The target is lactoylglutathione lyase from Chloroflexota.

Target sequence: MSKRNVVHVEIPAANVDAAAKFYQGLFGWKIQPVPEMNYTMWEAADGTGGGIPEVNADNPAGQVLVYIASDDIEADLKKVEQLGGKVLHPKTEIPGMGWFGILKDPTGNVLGLYTSMNPDFNK

Starting nanobody (VHH), numbered sequentially along the chain: QLQLVESGGGLVQAGGSLRLSCTASGFTFYMGWFRQGPGKEREFVASINFVQGRTNYADSVKGRFTISRDNAKNTLYLQMNSLKSEDTAVYYCAATPDIFWRRPTRASQRDYWGKGTRVTVSS

Predicted starting complex, target first:
């Protein structure tokens, strides 16, 4: 049963190291590059966290992407269309982890959905 | 395919110490140790996450066992001190690469498991 909670927050940056220094200095976040994934992770003391991806056409600067827990991404994306939103990415596998989907709400905000392949996730 | 290989098990007298190691073949986010004693179900021992290094311990091992990890080597450690006969078990390394799994409510089943290393504590 999905808690519909926030599970990951991506903050894109043109200069990932500069953004990391900024948030470490401002909030004391722990920041950890993961070269194997070409990805930088951040985590607050309470366990809230996410990533700092490099800016690209799909992840422009200033567009924070929040991921919400989902038990059924396909069903949720059908509801997005019924509620006047738009599907930007259908259910897509993240190898070894789970699946994501991307939606746009009727007012123009972009959000992600995530489902873990591990049944014990988010319990 | 992520693989986990444990080492460091053996025969030790009560009151003694052992250090277990587990090497992962790739990126891991949440790592932990579980154990299965004779005629018992597998139980949680300790866990550690990647970014904060936040640790959790089963009550039965608090103050005696210390979990740590070396992210550069993809290696997990368990320092076991003041060993008791009740610590006799096969010890399993477990891990997930799922970076969305930042807030476990308790240790549970893992995506990937090692084959285990046996620890025997004699009186």
């Amino acid at each position: 049963m999905s808690k519909r909670n926030v599970v990951h927050v991506e903050i894109p940056a043109a200069n990932v190291d500069a953004a990391a220094k900024f948030y470490q200095g401002l909030f004391g976040w722990k920041i950890q590059p993961v070269p194997e994934m070409n990805y930088t992770m951040w985590e607050a003391a309470d366990g809230t966290g996410g990533g700092i991806p490099e800016v690209n056409a799909d992840n422009p600067a200033g567009q924070v992407l929040v991921y919400i827990a989902s038990d059924d991404i396909e069903a949720d994306l059908k509801k997005v269309e019924q509620l006047g939103g738009k599907v930007l990415h259908p259910k897509t596998e993240i190898p070894g982890m789970g699946w994501f989907g991307i939606l746009k709400d009727p007012t123009g905000n972009v959000l992600g959905l995530y489902t873990s392949m591990n049944p014990d996730f988010n319990k | 395919q992520l693989q986990l290989v444990e080492s460091g098990g053996g025969l030790v007298q009560a009151g003694g110490s052992l250090r277990l190691s587990c090497t992962a073949s790739g990126f891991t986010f949440y790592m932990g140790w579980f154990r299965q004693g004779p005629g018992k179900e597998r139980e949680f021992v300790a866990s550690i996450n990647f970014v904060q290094g936040r640790t959790n311990y089963a009550d039965s091992v608090k103050g005696r066992f210390t979990i740590s990890r070396d992210n550069a080597k993809n290696t997990l450690y368990l320092q076991m001190n003041s060993l008791k006969s009740e610590d006799t078990a096969v010890y399993y390394c477990a891990a997930t690469p799922d970076i969305f799994w930042r807030r476990p409510t308790r240790a549970s089943q893992r995506d990937y498991w090692g084959k285990g290393t046996r620890v025997t504590v004699s009186s």

All structures and changes in binding described here are computed predictions, not measurements.

## Round 1: positions 50 and 100

Phe50→Leu + Phe100→Tyr ranks worse than the starting nanobody, which remains the parent sequence. In the parent, Phe50 of CDR2 lies against the target's Gln32 and Val34, while Phe100 of CDR3 nestles among target residues Val7, His8, Tyr67, Ile94, Tyr114 and Phe121. The variant cannot be placed reliably. An added hydroxyl may suit that largely nonpolar pocket poorly, but either mutation could be responsible.

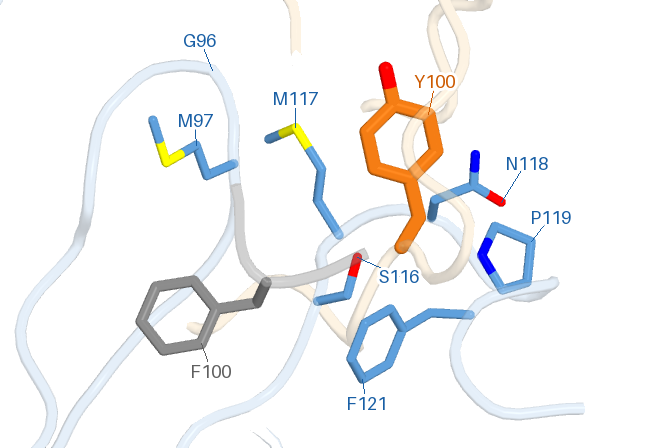
Phe100→Tyr, overlaid on the parent's pose, with the old side chain in gray, the new in orange and target residues, including Met97, Ser116 and Phe121, in blue. Throughout, dashed lines are the polar contacts of just the one model drawn; the text goes by what most predictions agree on, which may be fewer bonds.

## Round 2: position 52

Gln52→Phe is predicted to bind better and is carried forward. In CDR2, the glutamine hydrogen-bonds with the target's Glu43 and Ala44. The phenylalanine instead spreads across target strand residues Lys30, Gln32, Met41, Trp42 and Glu43, suggesting that a broad ring covers this surface better. Nearby, binder Arg54 gains a salt bridge to target Glu43, while binder Asn49 and Phe50 lose their contacts.

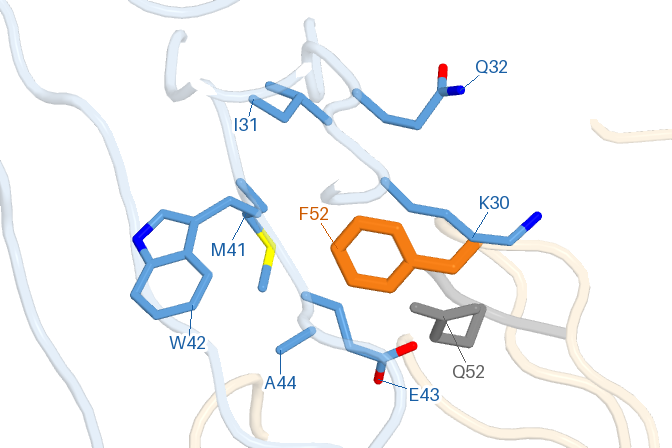
Gln52→Phe beside target residues Lys30, Gln32, Met41, Trp42 and Glu43.

## Round 3: positions 52 and 109

With Phe52→Glu + Gln109→Leu, the modelled interaction gets much weaker. The glutamate still touches target Lys30, but gives up the ring's other packing and brings a negative charge close to target Glu43. In CDR3, the leucine loses the glutamine's contact with target Asp120. Lost packing and repulsion at position 52 are plausible causes, though the two mutations are not separated.

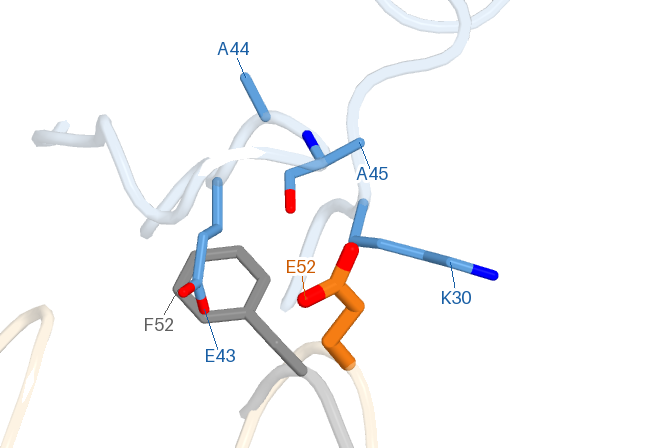
Phe52→Glu, with the parent overlaid on the new pose, near target Lys30 and Glu43.

## Round 4: position 100

Phe100→Leu underperforms the parent sequence in silico by a wide margin. No dependable pose emerges, so the leucine's contacts are unknown. The phenylalanine occupies the pocket lined by the target's His8, Tyr67, Tyr114 and Phe121. Leucine is also hydrophobic, so the drop suggests that the ring's size and flat shape matter here.

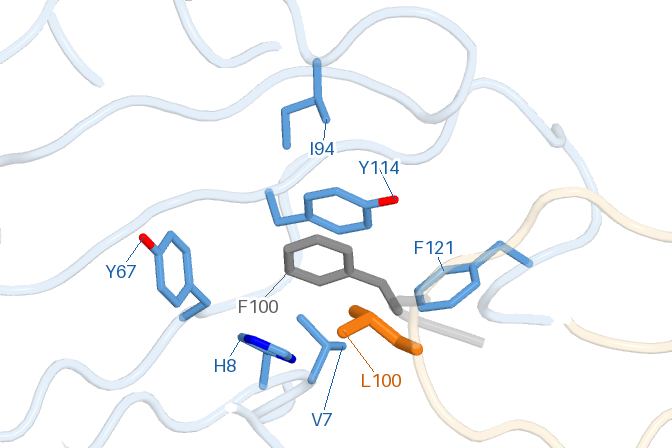
Phe100→Leu among target residues Val7, His8, Tyr67, Ile94, Tyr114 and Phe121.

## Round 5: position 99

Ile99→Leu ranks far worse. This CDR3 isoleucine fits against a hydrophobic cluster of target residues: Met37, Tyr39, Met41 and Met97. Leucine has the same volume but branches farther from the backbone, so the site may demand a particular shape. The variant's placement is too uncertain to confirm this.

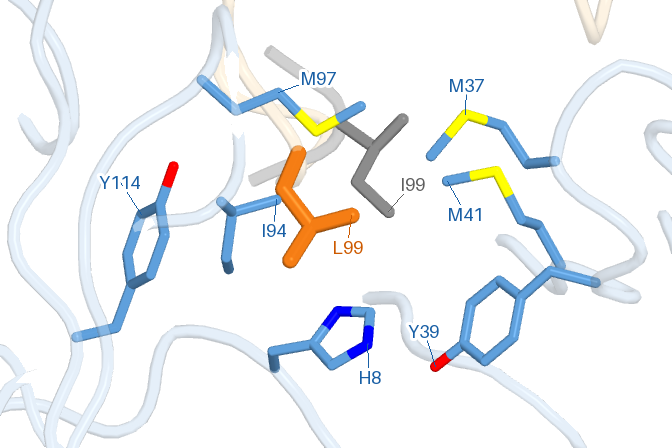
Ile99→Leu with the target's Met37, Tyr39, Met41 and Met97.

## Round 6: positions 101 and 103

Trp101→Tyr + Arg103→Pro, both in CDR3, is predicted to bind worse. The tryptophan rests on target loop residues Asn118 and Phe121, whereas the smaller tyrosine reaches only Phe121. The arginine merely grazes target Asp46 and Gly47, and the proline makes no lasting contact. The cost could come from reduced packing or from proline constraining the binder's loop.

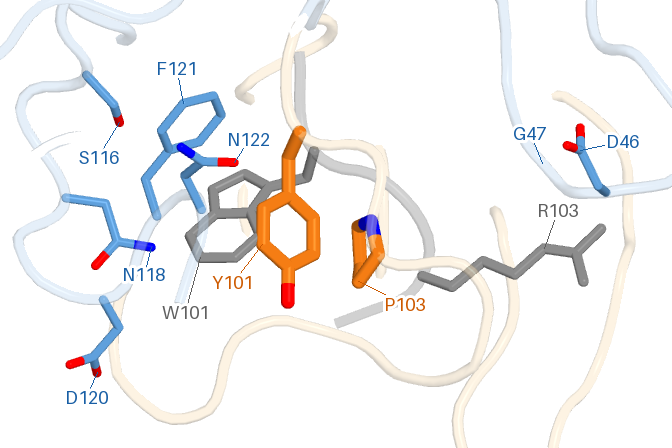
Trp101→Tyr + Arg103→Pro near target residues Asp46, Gly47, Asn118 and Phe121.

## Round 7: position 54

Arg54→Met makes the modelled interaction far weaker. The CDR2 arginine forms a salt bridge with Glu43 on a target strand, and methionine, though long and flexible, has no charge to offer. Losing that pairing is the likely cause, although the variant yields no trustworthy pose to inspect.

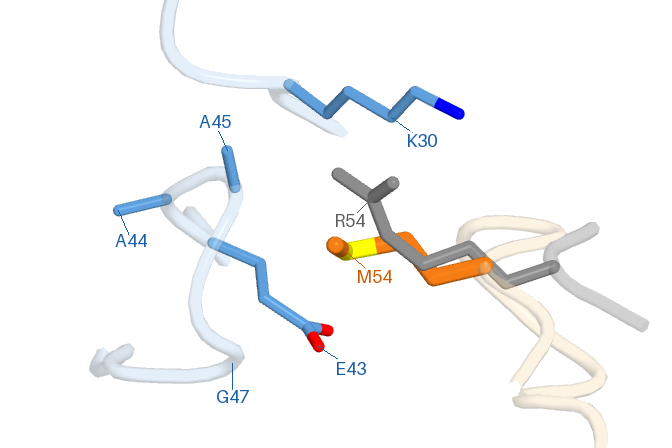
Arg54→Met beside the target's Lys30, Glu43 and Ala45.

## Round 8: positions 106 and 110

Arg106→Val + Arg110→Phe outperforms the parent sequence in silico, and both mutations are kept. These CDR3 positions lie at the fringe of the interface. Binder Arg106 brushes target Lys123, and the valine has no persistent partner; at 110, old and new side chains alike only skim target Asn118. Binder Arg54 picks up packing against target Ala45, but the contacts do not really explain the gain.

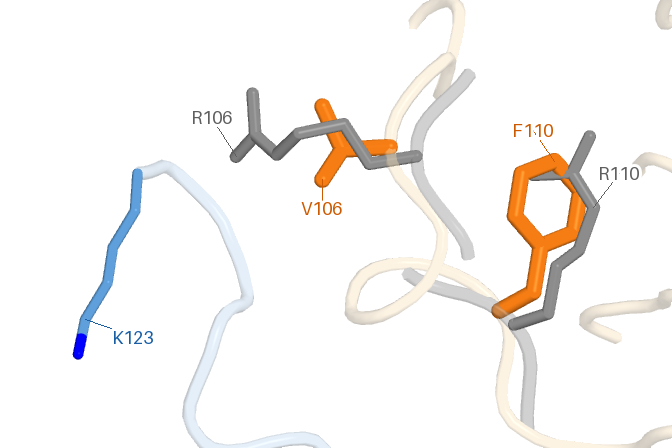
Arg106→Val + Arg110→Phe, shown with target Lys123.

## Round 9: position 98

Asp98→Leu is predicted to bind far worse. The CDR3 aspartate hydrogen-bonds to the target's Tyr114 and Ser116 and lies against Met97 and Tyr114. Leucine keeps only the Met97 contact, and binder Phe100 also loses touch with target Tyr67 and Ile94. The carboxylate probably serves both to accept hydrogen bonds and to hold the nearby ring in its pocket.

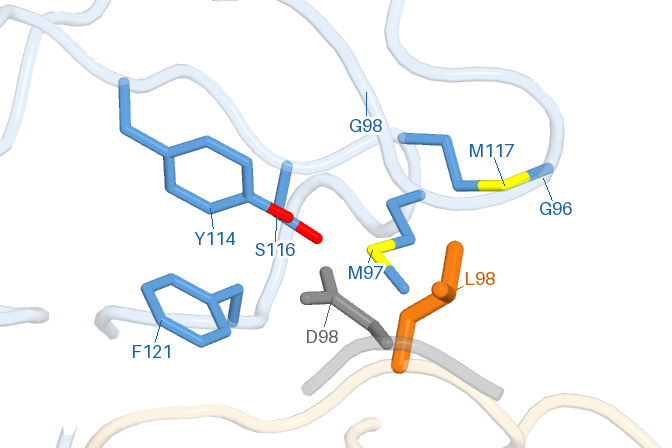
Asp98→Leu facing target residues Met97, Tyr114 and Ser116.

## Round 10: positions 52 and 103

Phe52→Asn + Arg103→Gln ranks much worse than the parent sequence. The asparagine hydrogen-bonds to target Glu43, but loses the backbone bond to target Lys30 and the packing against Gln32, Met41 and Trp42. Binder Arg103, which in this parent bonds to the backbone of target Ala45 and leans on Asp46, gives way to a glutamine that scarcely reaches target Gly47. Both losses may contribute.

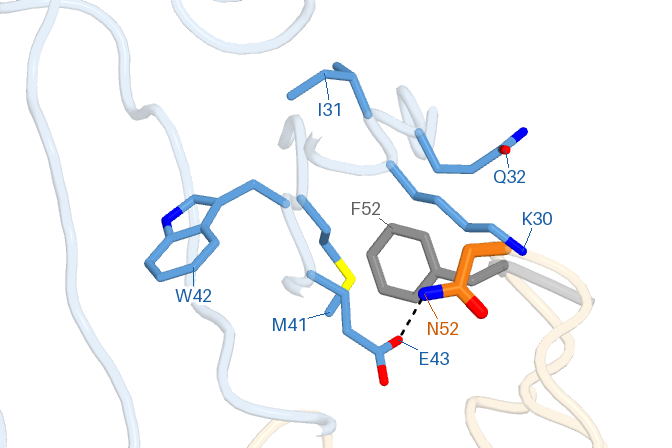
Phe52→Asn with target residues Lys30, Gln32, Met41, Trp42 and Glu43.

## Round 11: positions 98 and 108

The modelled interaction weakens sharply with Asp98→Trp + Ser108→Asp, and the variant's position on the target is unresolved. Tryptophan is much bulkier than aspartate and is unlikely to reproduce its bonds to target Tyr114 and Ser116. Binder Ser108, later in CDR3, hydrogen-bonds to target Asp120, so an aspartate there could meet charge repulsion. Either effect might account for the result.

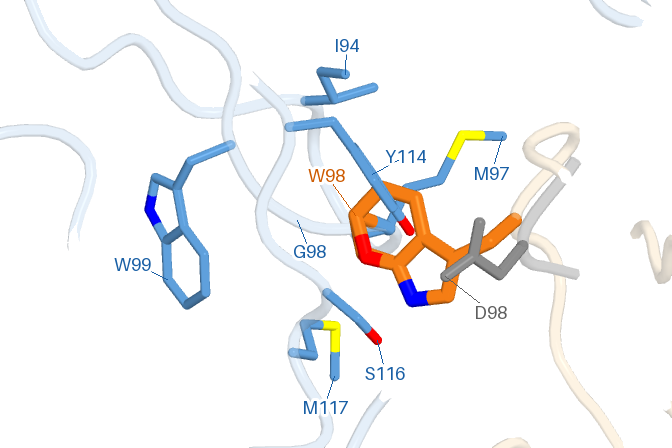
Asp98→Trp near the target's Ile94, Met97, Tyr114 and Ser116.

## Round 12: positions 101 and 108

Trp101→Arg + Ser108→His ranks better and becomes the parent sequence. The arginine gives up the tryptophan's packing against target Asn118 and Asp120, but stays on Phe121 and adds a hydrogen bond to its backbone. The histidine retains the backbone bond to target Asn118 and trades the serine's bond to Asp120 for one to the backbone of target Lys123, which it also rests against. Bonding to the main chain of this C-terminal loop may be the advantage, though neither mutation can be credited alone.

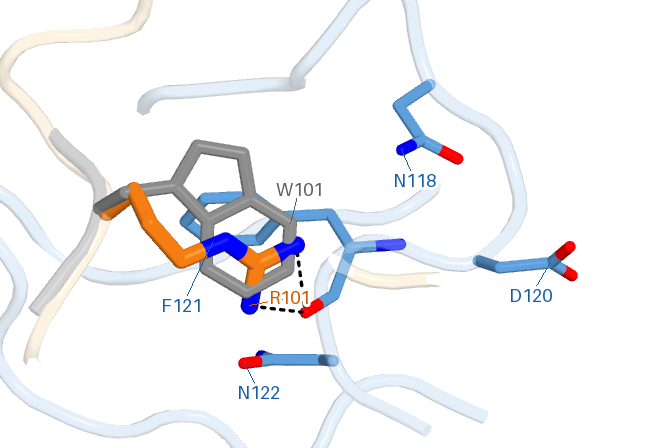
Trp101→Arg alongside target residues Asn118, Asp120, Phe121 and Asn122.

## Round 13: positions 52 and 100

In silico, Phe52→Val + Phe100→Asn greatly underperforms the parent sequence. No reliable complex is obtained, so only the old contacts offer clues. Valine is probably too small to span the target strands bearing Lys30 and Glu43, and asparagine would put a short, polar group in the largely aromatic pocket around target Tyr67 and Tyr114.

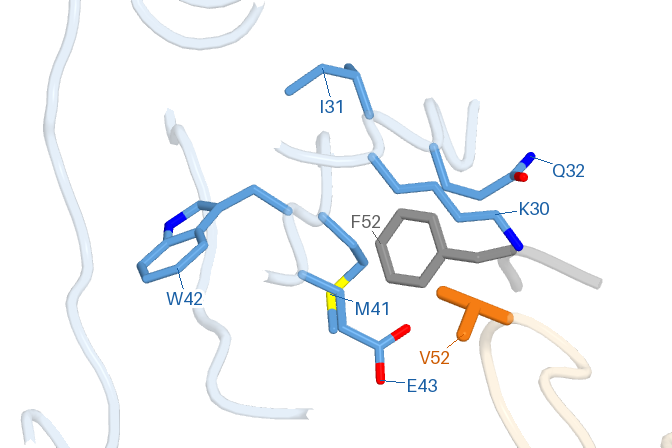
Phe52→Val next to the target's Lys30, Gln32, Met41, Trp42 and Glu43.

## Round 14: position 108

His108→Trp is predicted to bind worse. The tryptophan still lies against target Asp120, but lacks the histidine's hydrogen bonds to Asn118 and Lys123. Binder Arg101 also switches its bonding from target Phe121 to Ser116 and Asn118, and binder Phe100 loses contact with Phe121. The larger ring seems to disturb how CDR3 meets this target loop.

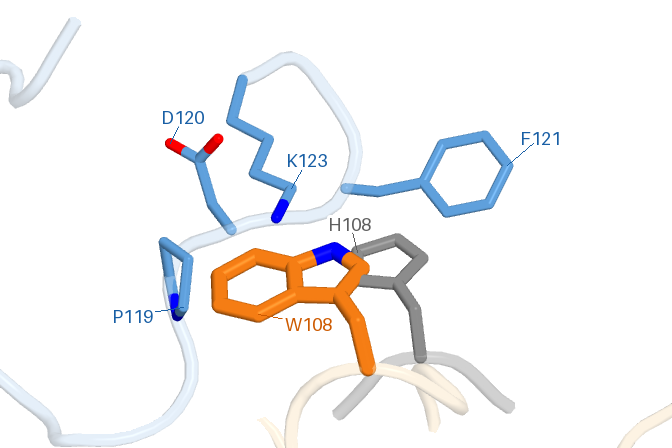
His108→Trp with target residues Pro119, Asp120, Phe121 and Lys123.

## Round 15: positions 54 and 101

Arg54→Tyr + Arg101→Lys leaves the modelled interaction much weaker. The tyrosine touches target Lys30 and Glu43 but cannot form the salt bridge. The lysine bonds to target Ser116 instead of Phe121, and neighboring binder Arg102 loses its bonds to the backbone of target Val7 and Gly49. A need for positive charge at 54 would agree with round 7, although the lysine may share the blame.

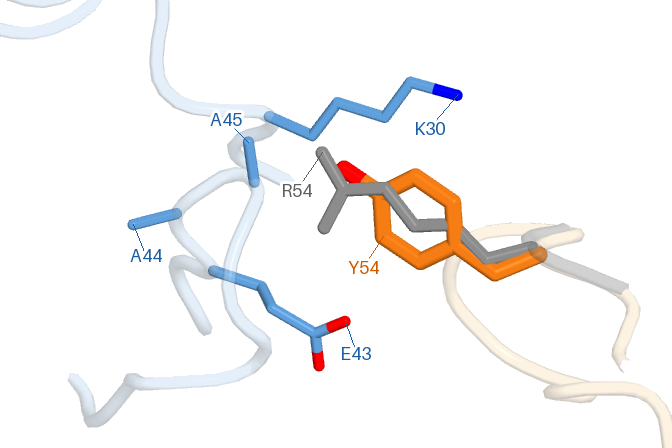
Arg54→Tyr beside target residues Lys30, Glu43, Ala44 and Ala45.

## Round 16: positions 52 and 100

Phe52→Val + Phe100→Tyr ranks far worse. The valine contacts target Lys30, Ile31 and Glu43, but no longer Gln32, Met41 or Trp42. The tyrosine keeps most of the pocket contacts while losing target Tyr67. New hydrogen bonds from binder Tyr30 and Asn49 to target Glu43 apparently do not compensate for a poorer fit at one or both sites.

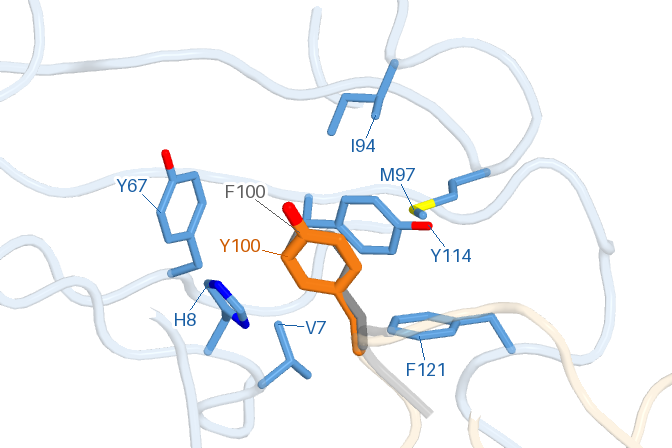
Phe100→Tyr amid the target's Val7, His8, Tyr67, Ile94, Tyr114 and Phe121.

## Round 17: positions 54 and 100

Arg54→Glu + Phe100→Leu is predicted to bind much worse than the parent sequence. Reversing the charge removes the salt bridge to target Glu43 and leaves position 54 without a stable contact. The leucine sits in the pocket but misses target Tyr67 and Ile94. Both changes plausibly hurt, given the single mutations in rounds 4 and 7.

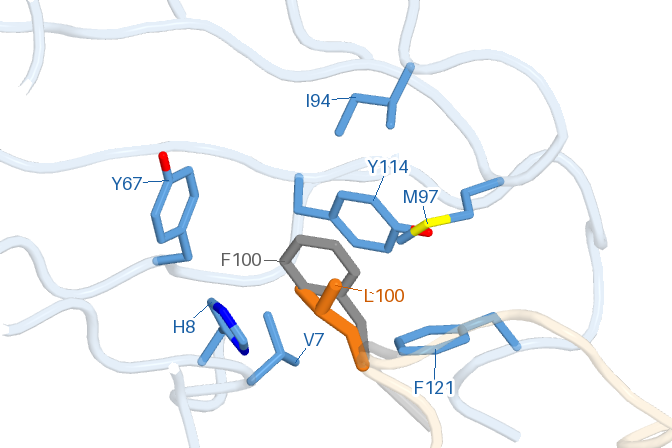
Phe100→Leu with target residues Val7, His8, Tyr67, Ile94, Tyr114 and Phe121.

## What the predictions favor

The best-ranked variant is that of round 12, which carries Gln52→Phe + Trp101→Arg + Arg106→Val + Ser108→His + Arg110→Phe. It ranks far better than the start, and its interface is predicted with confidence.

Final sequence: QLQLVESGGGLVQAGGSLRLSCTASGFTFYMGWFRQGPGKEREFVASINFVFGRTNYADSVKGRFTISRDNAKNTLYLQMNSLKSEDTAVYYCAATPDIFRRRPTVAHQFDYWGKGTRVTVSS

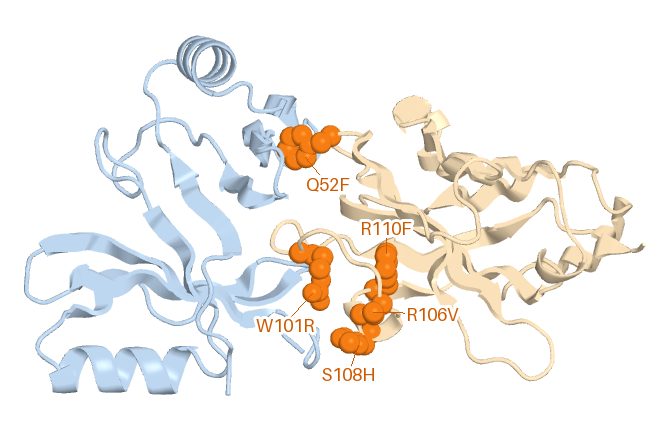
The whole final complex, with the target in pale blue, the binder in pale orange and side chains that differ from the start as orange spheres.

The predictions favor a binder built around Asp98, Ile99 and Phe100 in CDR3: a small hydrogen-bond acceptor for target Tyr114 and Ser116, a β-branched hydrophobic residue for the methionine-rich cluster, and a plain phenyl ring for the aromatic pocket. In CDR2, they favor a phenylalanine at 52 lying across the target's strands and an arginine at 54 paired with target Glu43.

Around this core, binder Arg101 and His108 are preferred as a pair, both hydrogen-bonding to the backbone of the target's C-terminal loop. Binder Phe27, Phe29, Val51, Arg102, Arg103 and Asp111 add contacts whose individual worth is untested, while Val106 and Phe110 have no clear role at the interface.

The changes to avoid, by these predictions, are leucine at 99 or 100, however conservative it looks, hydrophobic bulk at 98, smaller or acidic side chains at 52, loss of the positive charge at 54, and a ring as large as tryptophan at 108.